Recognition of a MutT/nudix family protein by a helical minibinder

The site on this MutT/nudix family protein from Bacillales poses a problem of shape and solvation: nonpolar side chains from strands and a helix lie among lysines and glutamates, and a partner must cover the former while accommodating the latter. All structures and binding effects described here are computed, not measured.

Target sequence: MGYCEDLREMIGDSPLIIVRPSVAIINDKGEILLSRNVGGMWTIPGGILQLNESVEGCITRIVFENMGLKIKALKLFGVYSGKELINRVDERYHTVAIGYLCNEYEGEITSGSDQGIEARFFRLNQLPEEIEPFIKNKLIEFKGHLKK

The 74-residue starting binder, which is the first running best: SEEFDRRLAERLIELAEGGNPLLRSLMAANGASTVDELFDLYLSSDDPDFRDEFEGTVAIAAMFDPDLAAILLQ

Computed backbone of the complex, before any changes:
Amino acid sequence: MGYCEDLREMIGDSPLIIVRPSVAIINDKGEILLSRNVGGMWTIPGGILQLNESVEGCITRIVFENMGLKIKALKLFGVYSGKELINRVDERYHTVAIGYLCNEYEGEITSGSDQGIEARFFRLNQLPEEIEPFIKNKLIEFKGHLKK
Amino acid sequence: SEEFDRRLAERLIELAEGGNPLLRSLMAANGASTVDELFDLYLSSDDPDFRDEFEGTVAIAAMFDPDLAAILLQ
């Protein structure tokens, strides 16, 4: 039973602030790892922080459980709240994302076809169309400013 | 603008010197010793593959760096 599920049962539809550690994993070809639930949108791997768990511990756990990769090093990249992450409305959840960057890991992706979670490396100029709208919109915006 | 280019170059240099793997991977892929070389190439090159790669790399880096994002969005 997860921390958020326990709280939701106690407070109903009242808003929750959740912490979502996430990690941009880059391979030696400069490709970024994205993940999705099957049928869902691609996003940067991450999960909801649990009680008695460090942010780095959460990332390491999620990436290993869902993708089979053993993180060897993480670099804190930034802390982001609400506005920067969301083009979706969910008044019941307010997310604080804590972003890490990783280029030192072991193993090969073991997810994809068997557990409802898919993970793949993508070239930065060939990101999938089904990427989370927040990410897609931000990339379009940032690229537009670069081209001018 | 020259001011935009200067601020962007300065932040990219800071990120690369700080070990940003996106920028360092881009440098390695293009045989560059500094991110300055990449930015100069971006401003002068019409190679669509390189331009797409540079733009994608910087845009993704900006998602993880509020200072870079602020420079791009001004």
């Amino acid at each position: 039973m997860g921390y958020c599920e326990d709280l939701r049962e106690m407070i109903g539809d009242s808003p929750l602030i959740i912490v979502r550690p996430s990690v941009a994993i880059i391979n030696d070809k400069g490709e970024i790892l994205l993940s999705r639930n099957v049928g869902g949108m691609w996003t940067i791997p991450g999960g909801i922080l649990q009680l008695n768990e460090s942010v780095e511990g959460c990332i390491t756990r999620i990436v290993f459980e869902n993708m089979g990769l053993k993180i060897k090093a993480l670099k804190l990249f930034g802390v982001y709240s609400g506005k920067e992450l969301i083009n979706r409305v969910d008044e019941r959840y307010h997310t604080v994302a804590i972003g890490y960057l990783c280029n030192e890991y072991e193993g090969e992706i073991t997810s994809g076809s068997d557990q409802g979670i898919e993970a793949r490396f993508f070239r930065l100029n060939q990101l999938p169309e089904e990427i989370e709208p927040f990410i897609k919109n931000k990339l379009i915006e940032f690229k537009g400013h670069l081209k001018k | 603008s020259e001011e935009f280019d200067r601020r962007l170059a300065e932040r990219l240099i800071e990120l690369a010197e700080g070990g940003n793997p996106l920028l360092r991977s881009l440098m390695a892929a293009n045989g560059a010793s500094t991110v300055d070389e990449l930015f100069d190439l971006y401003l002068s090159s019409d190679d669509p593959d390189f331009r797409d790669e540079f733009e994608g790399t910087v845009a993704i880096a900006a998602m993880f760096d509020p200072d870079l994002a602020a420079i791009l969005l001004q």

The first mutant combines G18D and L72A. Binder G18 makes a backbone hydrogen bond to target K75, while L72 lies against target F142 and L146, its backbone bonded to H145. The pair is predicted to reduce affinity greatly. No reliable bound arrangement emerges; losing either glycine's flexibility or leucine's bulk could be responsible.

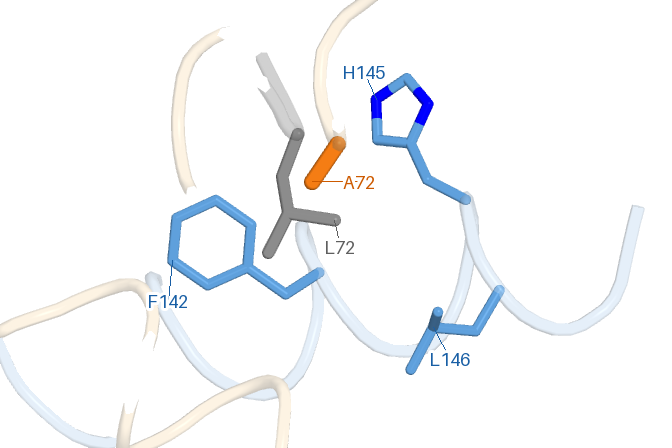
L72A beside target F142, H145 and L146, with the old side chain gray, the new one orange and target residues blue. In every panel, a dashed line is a polar contact in that particular model; the text goes by what most predictions agree on, which may be fewer bonds.

Next come L22F and P66R. Binder L22 touches target I26, and P66 only grazes target Y80. Against the running best, the computed result is better, and both mutations are kept. F22 reaches target I26, I32, L101 and L124, while R66 rests on Y80 and hydrogen-bonds to the V79 backbone. Fuller nonpolar burial and a new polar anchor may both contribute.

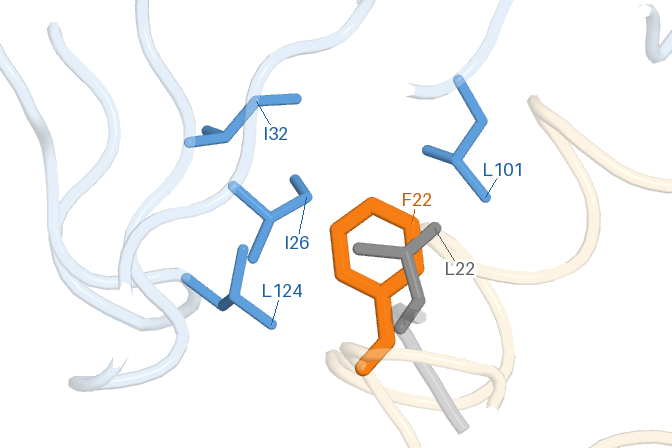
L22F among target I26, I32, L101 and L124.

S25A and D49E alter a serine that now just brushes target K29 and G30 and an aspartate without lasting target contact. The modelled binder may well bind more avidly, and both are carried forward. A25 skims target G30 and E49 stays clear, so contacts do not explain the gain, although both new residues generally favor helices.

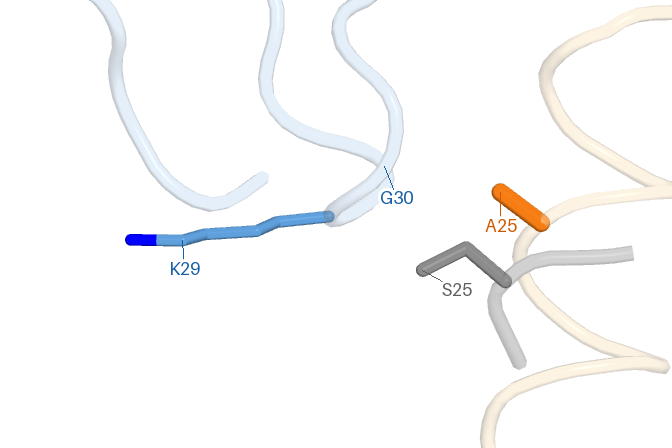
S25A near target K29 and G30.

E55T is paired with L72F. Binder E55 lies along target L146 and K147, and L72 covers F142 and L146. This mutant is predicted to bind far more weakly than the running best. F72 adds packing against target H145, but T55 loses K147 and binder T57 leaves target L124. A branched threonine in a helix, or an oversized ring, may disturb the fit.

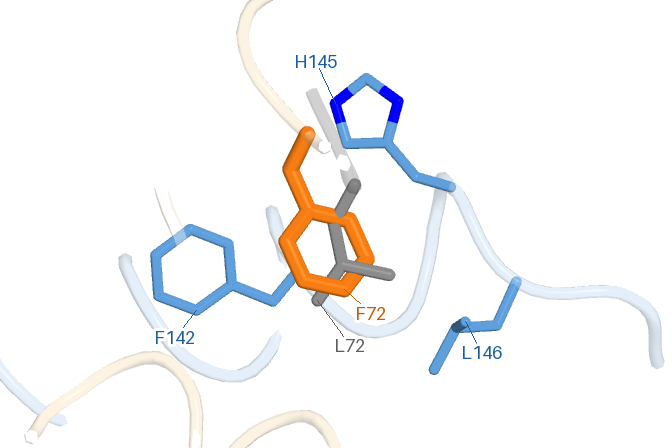
L72F with target F142, H145 and L146.

Y42R and A62G change a tyrosine hydrogen-bonded to the backbone of target L146 and an alanine seated on target F142. Probably, the model suggests, they leave the binder holding less tightly. R42 preserves the hydrogen bond, but G62 scarcely reaches F142, and binder L72 loses its bond to target H145. Removing the methyl group may cost both packing and helix stability.

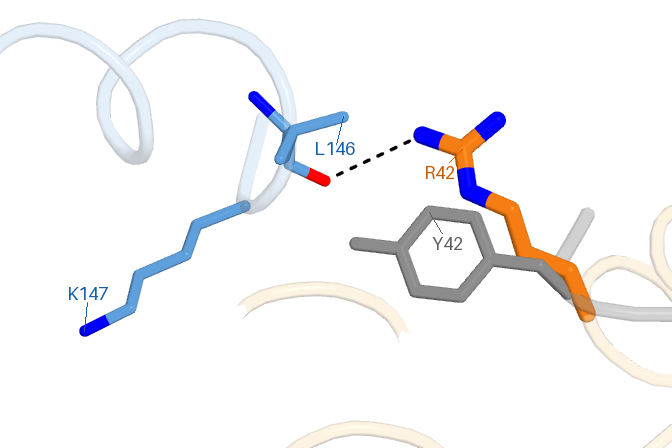
Y42R near target L146 and K147.

In E55H with L73F, the glutamate again starts beside target L146 and K147, and the leucine against target E141 and F142. The variant is computed to be strongly affinity-reducing. H55 keeps both neighbors and F73 adds target H145, while binder A59 loses target K143. The contacts explain little, though removing a negative charge near lysines could matter.

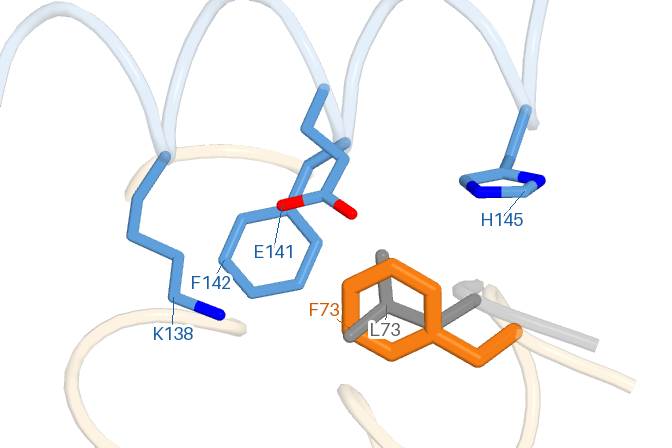
L73F with target K138, E141, F142 and H145.

V58Y accompanies F64L. Binder V58 touches target L146, and F64 sits among target A24, I32, I44, F77, I86 and L101. The predicted outcome is much worse than the running best, with no dependable placement of the binder. Leucine may underfill the pocket, tyrosine may crowd the valine's space, or both.

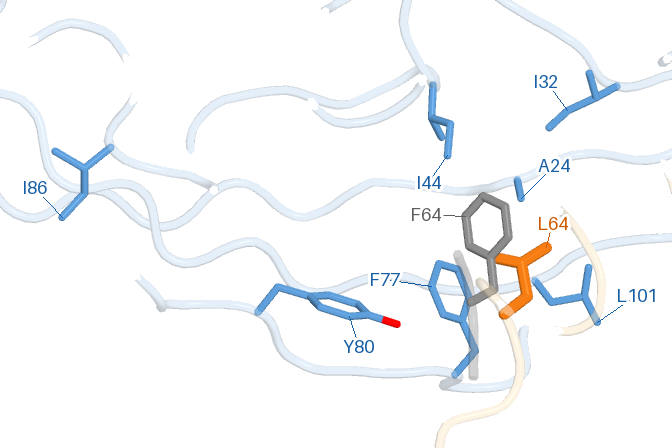
F64L amid target A24, I32, I44, F77, I86 and L101.

D52N and A69F replace an aspartate hydrogen-bonded to target N125 and an alanine touching target L85 and F142. With these, the binder is expected to bind far less avidly. N52 makes no lasting contact, and F69 retains F142 but loses L85. The missing hydrogen bond may count, and the ring may be too large for the alanine's niche.

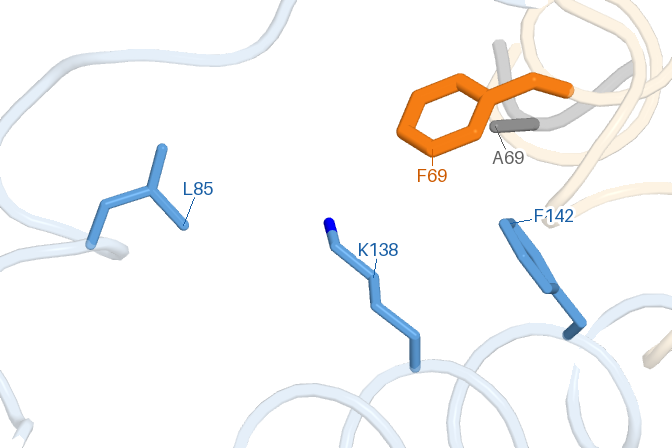
A69F beside target L85, K138 and F142.

L8I and D52M involve a leucine at the fringe of target L146 and the same aspartate bonded to N125. On evaluation, the modelled binding is weaker than that of the running best. Neither new residue holds a target contact, and binder Y42 trades its hydrogen bond to target L146 for packing. Methionine cannot replace the carboxylate's hydrogen bond, a plausible part of the cost.

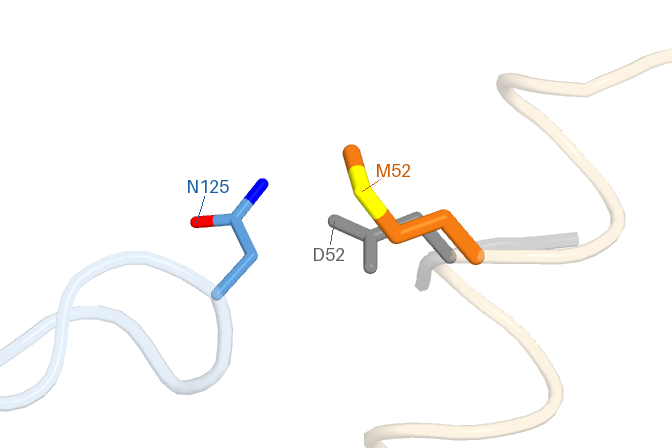
D52M near target N125.

P21F is combined with D52N. Binder P21 rests on target I26, L101 and N103, and D52 bonds to N125. The prediction is that binding probably becomes much looser. F21 adds target C102, while N52 only brushes N125. Every replacement of D52 loses its bond, suggesting a role for the carboxylate, but giving up proline's rigidity could also be costly.

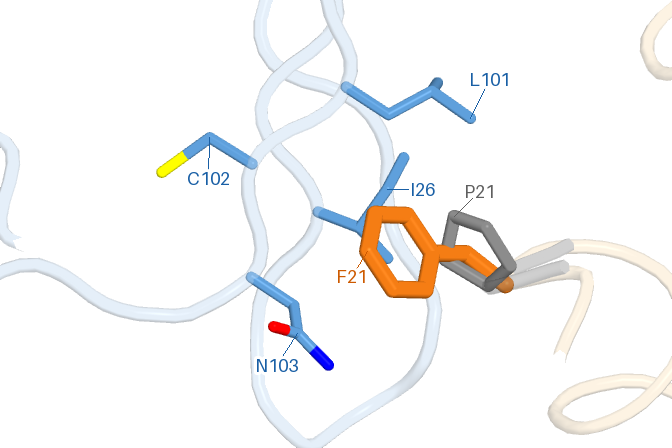
P21F with target I26, L101, C102 and N103.

F4N and Q74V alter two binder residues that merely graze target H145. In the computed complex, the variant is affinity-reducing. N4 has no persistent contact and V74 skims target K148; elsewhere, binder Y42 loses its hydrogen bond and T57 leaves target L124. The effect may be indirect, perhaps through the binder's own packing.

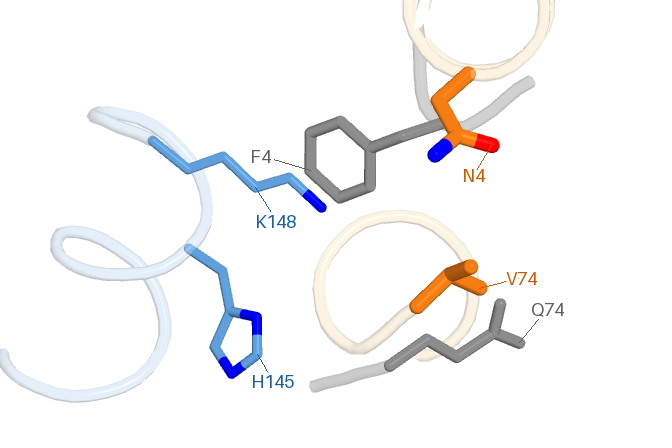
Q74V and F4N near target H145 and K148.

Next are A59M and R66E. Binder A59 touches target K143, while R66 engages target V79 and Y80 and now forms a salt bridge with E84. The predicted result falls far below the running best. M59 spreads across target L139, F142, K143 and L146, but E66 loses all of arginine's contacts. Charge reversal near target E84 is a likely cause, though methionine may also crowd the interface.

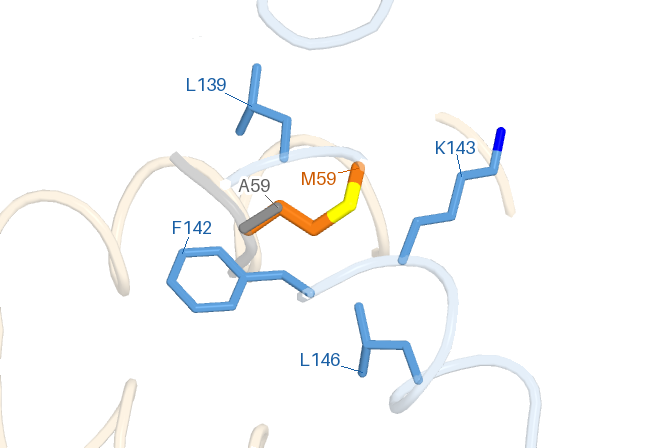
A59M against target L139, F142, K143 and L146.

E53S and L73N change a glutamate barely reaching target N125 and the leucine on target E141 and F142. The modelled binder may well bind less avidly. S53 has no stable contact, and N73 exchanges leucine's packing for a hydrogen bond to target H145. That bond may be poor compensation for uncovering an aromatic surface.

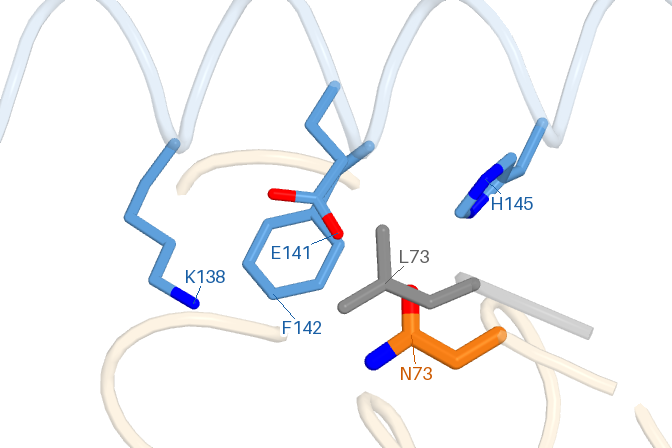
L73N with target K138, E141, F142 and H145.

N30H comes with I60V. Binder N30 has no regular target partner, and I60 touches target L124 and L139. This mutant is predicted to bind more strongly than the running best, and both mutations are retained. H30 stays off the target, and V60 keeps only L124. Relief of crowding is conceivable, but the contacts offer no clear explanation.

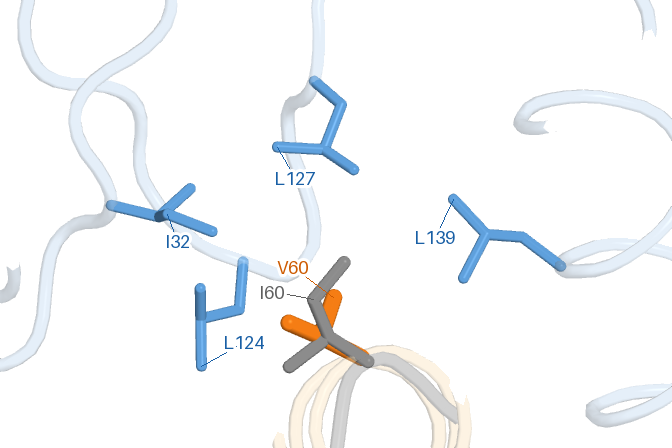
I60V among target I32, L124, L127 and L139.

F22V and E55D shorten the phenylalanine on target I26, I32, L101 and L124 and the glutamate on target L146 and K147. By prediction, they probably loosen binding greatly. V22 loses I32 and L101, D55 loses K147, and binder D52 and R66 lose their links to target N125 and E84, respectively. Both shorter side chains seem to lack the necessary reach.

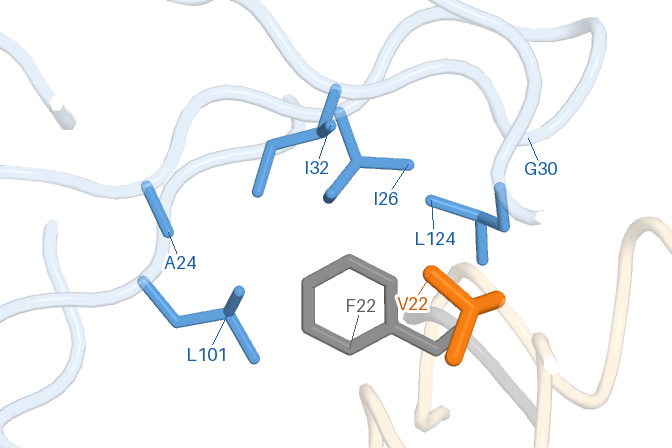
F22V near target I26, I32, L101 and L124.

F22Y and M63G alter that same phenylalanine and a methionine lying among target L85, I135, K138, L139 and F142. The variant is predicted to lower affinity sharply. Y22 loses target L101, and G63 retains only a glancing touch on F142. Glycine presumably leaves a cavity, and tyrosine's hydroxyl may suit its nonpolar surroundings poorly.

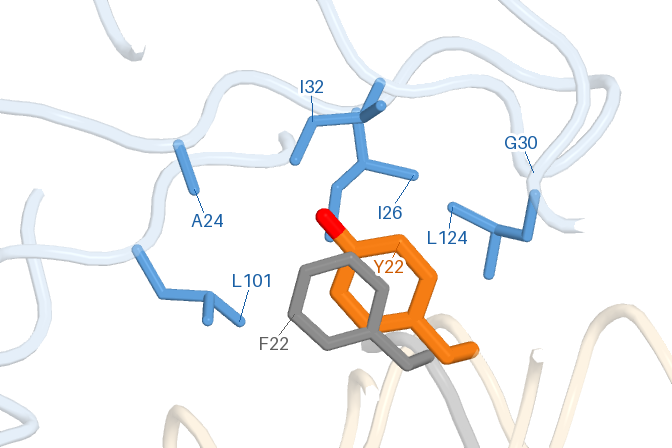
F22Y near target I26, I32, L101 and L124.

The overall best design carries L22F, S25A, N30H, D49E, I60V and P66R. It is predicted to bind far better than the start, with a confidently modelled interface.

Its sequence: SEEFDRRLAERLIELAEGGNPFLRALMAAHGASTVDELFDLYLSSDDPEFRDEFEGTVAVAAMFDRDLAAILLQ

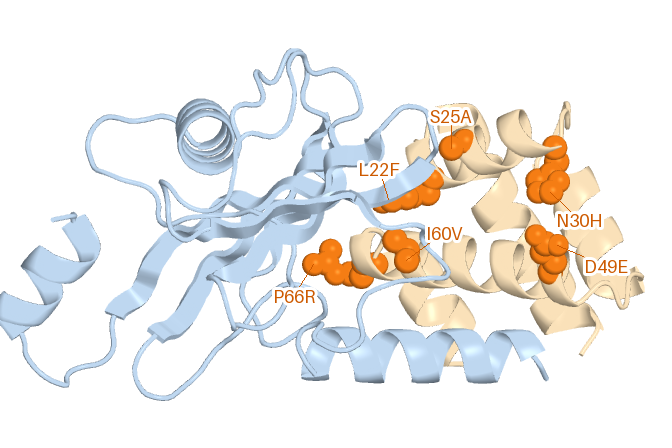
The final complex, with the target pale blue, the binder pale orange and side chains that differ from the start as orange spheres.

Because mutations come in pairs, preferences at single positions remain inferences. The predictions favor a well-filled nonpolar center: phenylalanines at binder positions 22 and 64 against the target strands around I32 and L101, and methionine at 63 among target I135, L139 and F142. Around target F142 and L146, they favor modest aliphatic side chains, namely V58, A59, A62, A69, L72 and L73, with V60 beside target L124. At the rim, they favor binder R66 near target V79 and E84, D52 at target N125, and E55 reaching target K147, with G18, P21 and Y42 preserved.

The predictions argue against shrinking the central side chains, reversing the charge at 66, or placing aromatic rings at 21, 58, 69, 72 or 73. Several mutants gain neighbors yet lose predicted affinity, so this surface appears to reward fit more than added bulk.